Student: The target is the eukaryotic small ribosomal subunit protein uS9: MPAKGPLQSVQVFGRKKTATAVAHCKRGNGLIKVKGRPLEMIKPRTLQYKLLEPVLLLGKERFAGVDIRVRVKGSGHVAQIYAIRQSISKALVAYYQKYVDEASKKQIKDILIQYDRTLLVADPRRCESKKFGGPGARARYQKSYR

The starting minibinder is: SREELWREQKERFRDMVEDHDLEVSEEELDQRIDRIMEGVPDDEEMYEIIAERMNEAIQEVYAEQQ

In silico complex, binder last:
Amino acid sequence: MPAKGPLQSVQVFGRKKTATAVAHCKRGNGLIKVKGRPLEMIKPRTLQYKLLEPVLLLGKERFAGVDIRVRVKGSGHVAQIYAIRQSISKALVAYYQKYVDEASKKQIKDILIQYDRTLLVADPRRCESKKFGGPGARARYQKSYR
Amino acid sequence: SREELWREQKERFRDMVEDHDLEVSEEELDQRIDRIMEGVPDDEEMYEIIAERMNEAIQEVYAEQQ
């Protein structure tokens, strides 16, 4: 029988520097793949635990009902790792918001933010890191349309 | 570039279509990506807008093929 209701699927983006990761989360059986490989196989291994943080923080149980597939492009391996971890975190939060319930989504979101806000939000870095360069020190003349 | 971004989003949408065992012609793919990319700003909201529109588009394809 065809399923009724919406397709239980979301697509989200994670970013770090010029690296962009796209996560597609759908109803599934707990599969998480990056570039077609399991998280445990992603290089560099010294940063593998960074990729595993969302899973370790939330527990495999919260991922058991979804399949998450991630593609990443841009920048170097370190930035890619951070983009990937953000995309996975955002995908699970978005999936729970749309297809599970708001209370579970809030619980997951709070856990992730308490550990590391950059799991869900682009690095907010002090957006005024140039505070004493004067107003407009480099403003707009670096507005390249390249 | 905007053209490169367009091609990347087409590839990603094709992957979603295949991942859900849906059928979309190349012409429909092009038309849907054109609509998704229409008016998308070139700033930090760009990817959020694209993601929302892609999620809506895949739902439409799914609904049409049920």

Tutor: All structures and outcomes here are computed, and none has been confirmed by experiment.

Student: The first step is E11→Y, A51→F and N55→W on the binder. E11 forms a salt bridge with target K73, A51 rests on target F13, and N55 touches target V10 and Q11, hydrogen-bonding to the latter's backbone. How does the variant compare?

Tutor: It probably underperforms the start, which remains the parent. No reliable binding pose emerges. Aromatic rings may crowd these sites while sacrificing polar contacts, but the substitutions can't be judged separately.

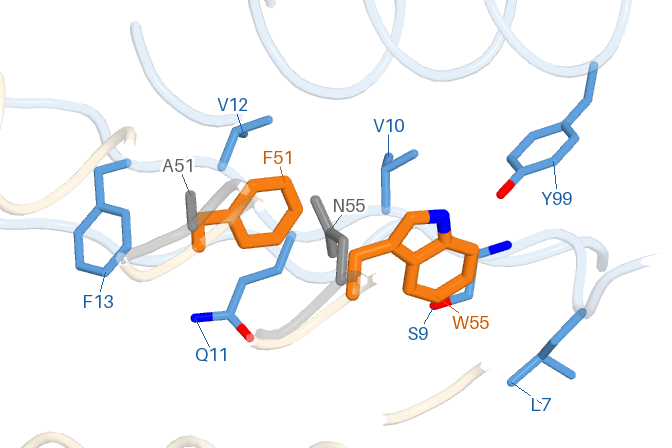
A51→F and N55→W overlaid on the parent's pose near target V10, Q11 and F13, with old side chains gray, new ones orange and target residues blue. These views use one predicted model apiece and draw its polar contacts as dashes; the text goes by what most predictions agree on, which may be fewer bonds.

Student: Should Y47→M, I50→V and M54→L go into the design? Y47 lies against target F13, R15 and T20, I50 against F13, and M54 against target Q11.

Tutor: No, together they seem to undermine predicted binding. The binder's placement becomes uncertain, perhaps because the new side chains cover this strand surface less well.

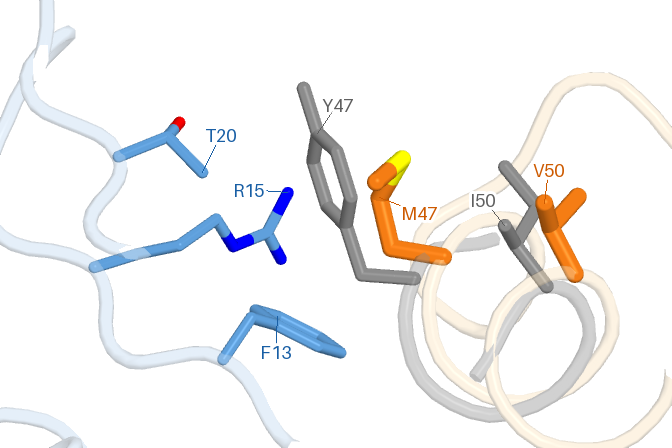
Y47→M and I50→V beside target F13, R15 and T20.

Student: Binder H20 touches target L7, H24 and K26, and hydrogen-bonds to target S9 and H24. After H20→D, does binding go down?

Tutor: No, predicted binding rises sharply, and this becomes the parent. D20 keeps the hydrogen bonds and the L7 contact, while binder D19 switches a salt bridge from K26 to target R71. A compact carboxylate likely makes a better hydrogen-bond acceptor here and suits the positively charged surroundings.

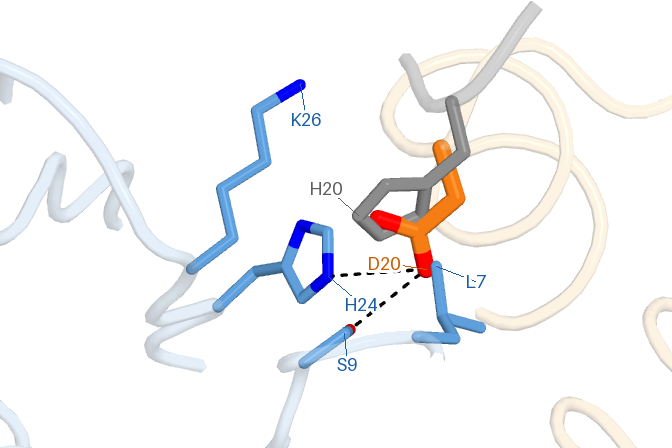
H20→D among target L7, S9, H24 and K26.

Student: How would the binder fare with M16→Y and Y47→W? M16 sits on target Q11 and H24, and Y47 on target F13, R15 and T20.

Tutor: Likely far worse than the parent, with no dependable pose predicted. Both side chains grow, so either could be too bulky for its site.

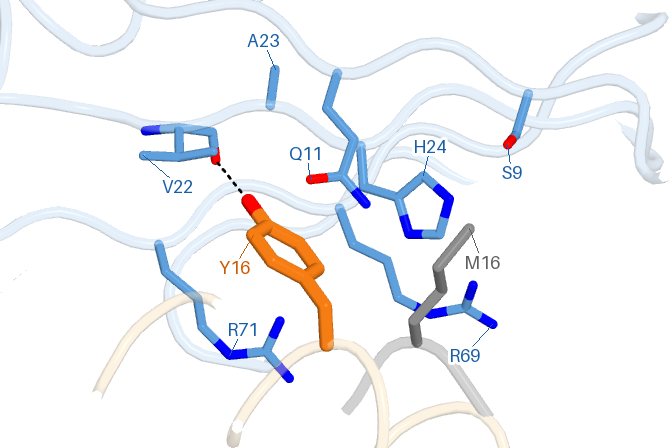
M16→Y near target Q11, V22 and H24.

Student: Should I worry about R12→N, D15→G and D20→H? R12 touches target F13 and V22, D15 pairs with target R71, and D20 hydrogen-bonds to target S9 and H24.

Tutor: Yes, binding is predicted to worsen, so the parent stays. N12 retains only V22, G15 hardly reaches R71, and binder D19 loses its bridge to R71. H20 still makes the hydrogen bonds, but undoing the earlier gain probably costs something, as may removing the side chain at 15.

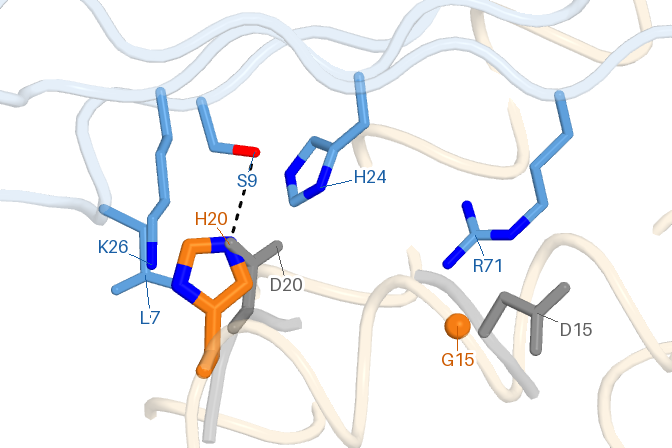
D20→H and D15→G with target S9, H24, K26 and R71.

Student: Do D19→Q and Q59→V improve binding? D19 contacts target H24, the K26 backbone and R71. Q59 rests on target L7 and hydrogen-bonds to its backbone and to target Y99.

Tutor: No, they make predicted binding much worse, and the pose is unresolved. Glutamine can't form a salt bridge and valine's side chain can't hydrogen-bond, so either loss could matter.

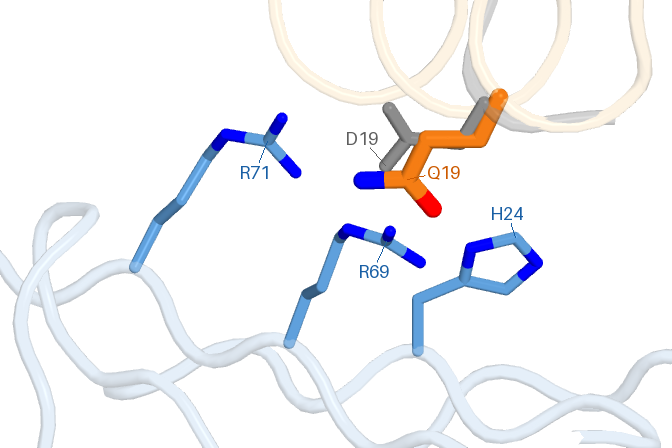
D19→Q overlaid on the parent's pose near target H24, R69 and R71.

Student: How does R12→N with D15→H compare? In the parent, R12 touches target F13 and V22, and D15 forms a salt bridge with target R71.

Tutor: It probably outperforms the parent, and both carry forward. H15 lies against R71 and hydrogen-bonds to it, N12 keeps V22, and binder Q9 now reaches F13. Histidine may replace the salt bridge well, and shedding an arginine may ease repulsion from this basic face, but neither is isolated.

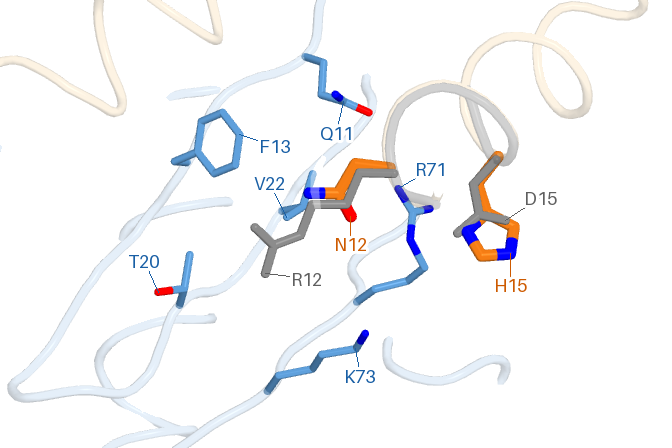
R12→N and D15→H near target F13, V22 and R71.

Student: Should Q9→K and E48→D go in? Binder Q9 touches target F13, and E48 pairs with target K90.

Tutor: No, they seem to undermine predicted binding severely, leaving no trustworthy pose. The added positive charge could be repelled, or the shorter acid could miss K90. This step can't tell which.

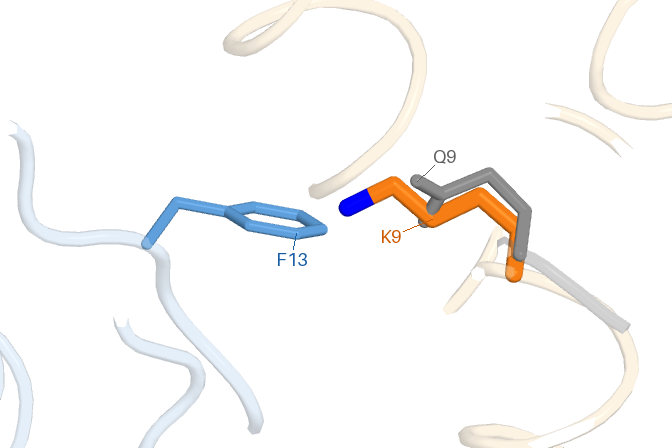
Q9→K overlaid on the parent's pose beside target F13.

Student: R32, in the binder's second helix, has no lasting target contact. Does binding drop after R32→S?

Tutor: No, predicted binding stays about level, and the parent is kept. S32 is also off the interface, which likely explains why.

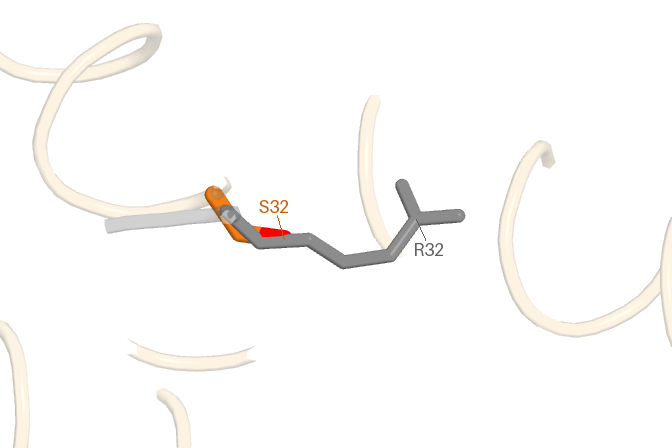
R32→S, with no target residue close enough to draw.

Student: What if the binder carried E44→D, E64→A and Q65→N? These third-helix residues have no steady target contacts either.

Tutor: It would likely fare far worse than the parent. The replacements make no steady contacts, so contacts don't explain it. Aspartate and asparagine are poorer helix formers, but that is only a guess at the cause.

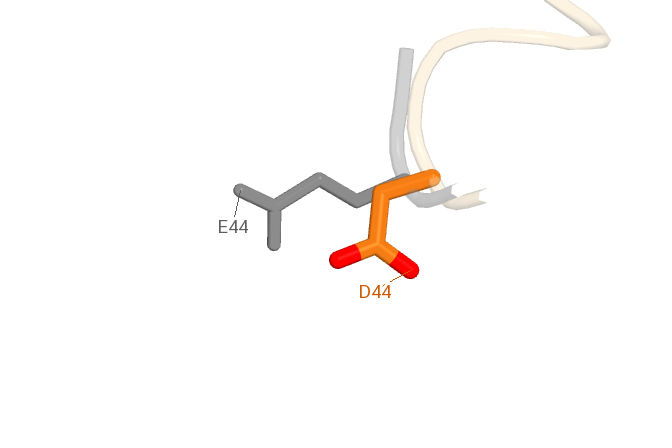
E44→D, with no target residue near enough to show.

Student: Might Y47→L and E48→Y wreck binding? Y47 spans target F13, R15 and T20, and E48 pairs with target K90.

Tutor: Yes, binding is predicted to worsen greatly. L47 keeps F13 and R15 but loses T20, and Y48 only grazes K90. Reduced coverage and the lost charge pair may both contribute.

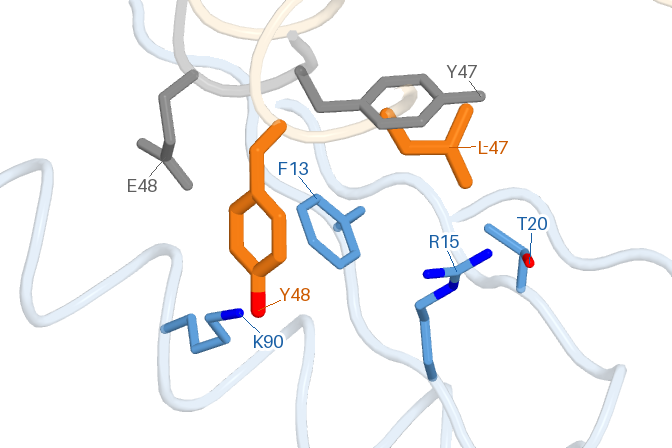
Y47→L and E48→Y with target F13, R15, T20 and K90.

Student: Does E48→D alone, shortening the partner of target K90, improve binding?

Tutor: No, it's predicted to be roughly neutral and isn't adopted. D48 still forms the salt bridge, so charge seems to matter more than length. This implicates Q9→K in the earlier paired loss, either by itself or in combination.

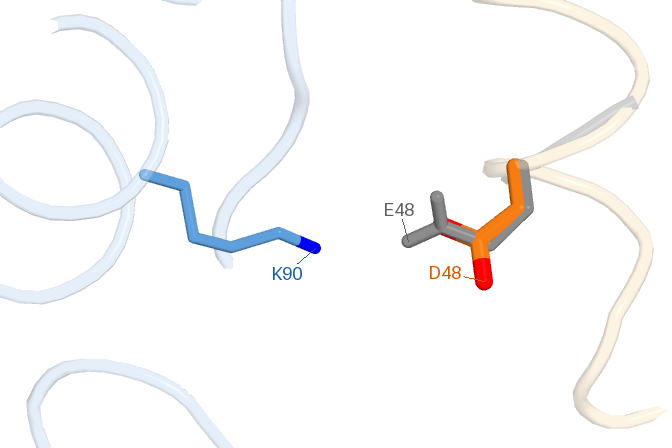
E48→D beside target K90.

Student: How do L5→F, V24→A and M46→R affect the binder? They sit in its first helix, a loop and its third helix, none steadily touching the target.

Tutor: The variant probably outperforms the parent and replaces it. The new residues also stay off the interface, but salt bridges appear from binder D21 to target K26 and binder E44 to target R15, while binder Q9 and N12 lose their contacts. A subtle repositioning may be responsible, though no single substitution can be credited.

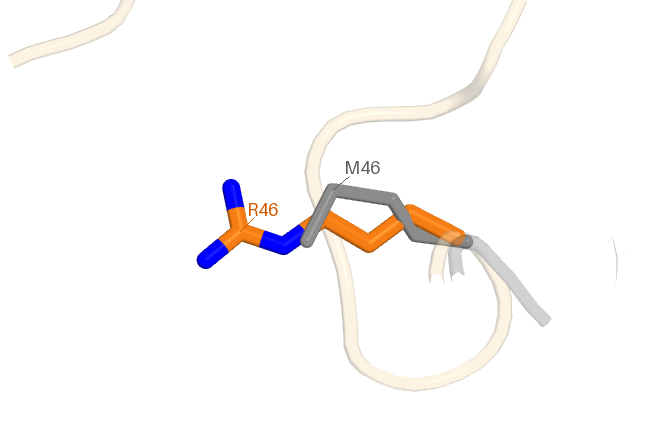
M46→R, with no target residue within drawing range.

Student: Should E8→A and M16→L go in? E8 now pairs with target K73, and M16 sits on target Q11 and H24.

Tutor: No, they seem to weaken predicted binding. L16 keeps those neighbours, but A8 loses K73, and binder D21 lets go of target K26. The missing salt bridges are a plausible cause, although leucine's shape could count too.

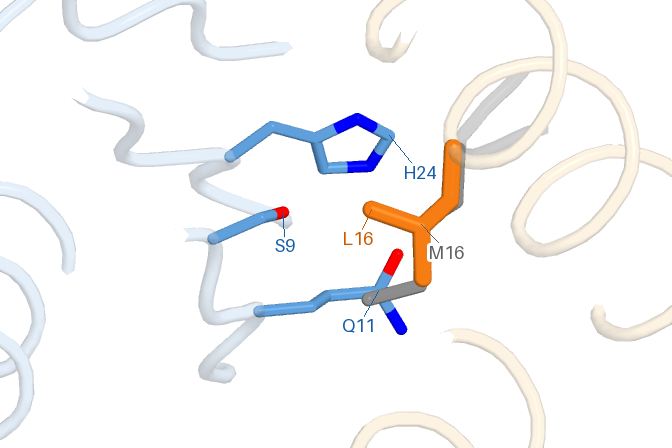
M16→L near target S9, Q11 and H24.

Student: D20 touches target L7 and hydrogen-bonds to target S9 and H24, while I58 rests on L7. After D20→I and I58→E, does binding go down?

Tutor: Yes, predicted binding falls steeply. I20 scarcely meets L7, and E58 takes over the hydrogen bonds. Binder D19 loses its hold on H24, the target K26 backbone and R71, pairing with the K26 side chain instead. Supplying the acid from another helix apparently doesn't preserve the surrounding network.

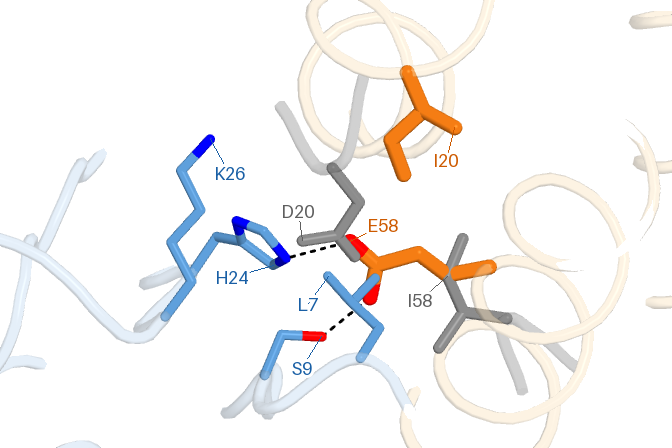
I58→E and D20→I among target L7, S9, H24 and K26.

Student: How would I50→V fare by itself? I50 lies against target F13.

Tutor: Likely on par with the parent, which is kept. V50 still reaches F13, so a slightly smaller hydrophobic residue seems sufficient. That hints that Y47→M or M54→L drove the second step's loss, though the parent differed then.

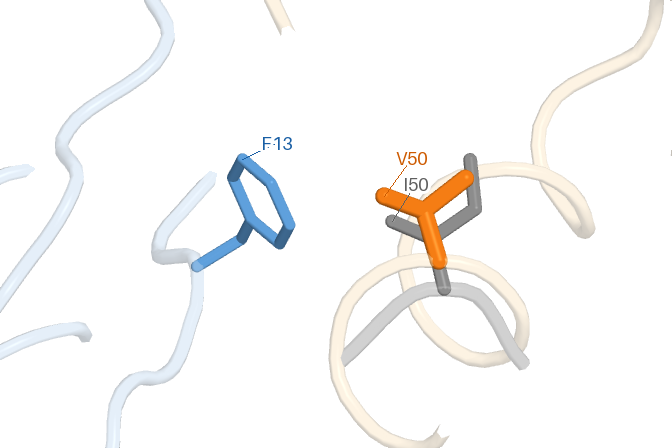
I50→V beside target F13.

Student: Which design is best overall?

Tutor: The one carrying L5→F, R12→N, D15→H, H20→D, V24→A and M46→R. It is predicted to bind far better than the start, with a confidently modelled interface: SREEFWREQKENFRHMVEDDDLEASEEELDQRIDRIMEGVPDDEERYEIIAERMNEAIQEVYAEQQ

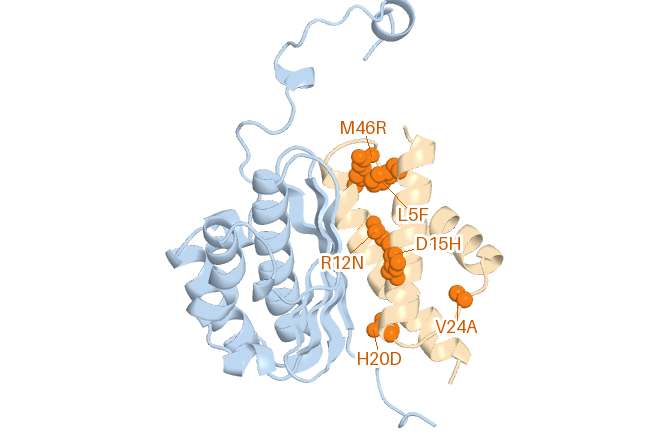
The final complex, with the target pale blue, the binder pale orange and side chains that differ from the start as orange spheres.

Student: What does this target want from a binder?

Tutor: The predictions favor acidic residues facing its basic surface. The clearest preference is aspartate at binder position 20, hydrogen-bonding to target S9 and H24. Binder E8, D19, D21, E44 and E48 pair with target K73, R71, K26, R15 and K90 respectively, and either acid serves at 48. Binder H15 also suits R71, at least alongside N12.

They also favor well-fitted hydrophobic contacts: binder Y47, A51 and isoleucine or valine at 50 over target F13, M16 over target Q11 and H24, and I58 and Y62 on target L7. Binder N55 and Q59 add hydrogen bonds to the target's backbone.

They disfavor bulkier rings at binder positions 16, 47, 51 and 55, smaller residues at 47, lysine at 9, and removing the interface acids. Those warnings come mostly from combined substitutions, so each is tentative. Even positions that don't touch the target can shift predicted binding in either direction.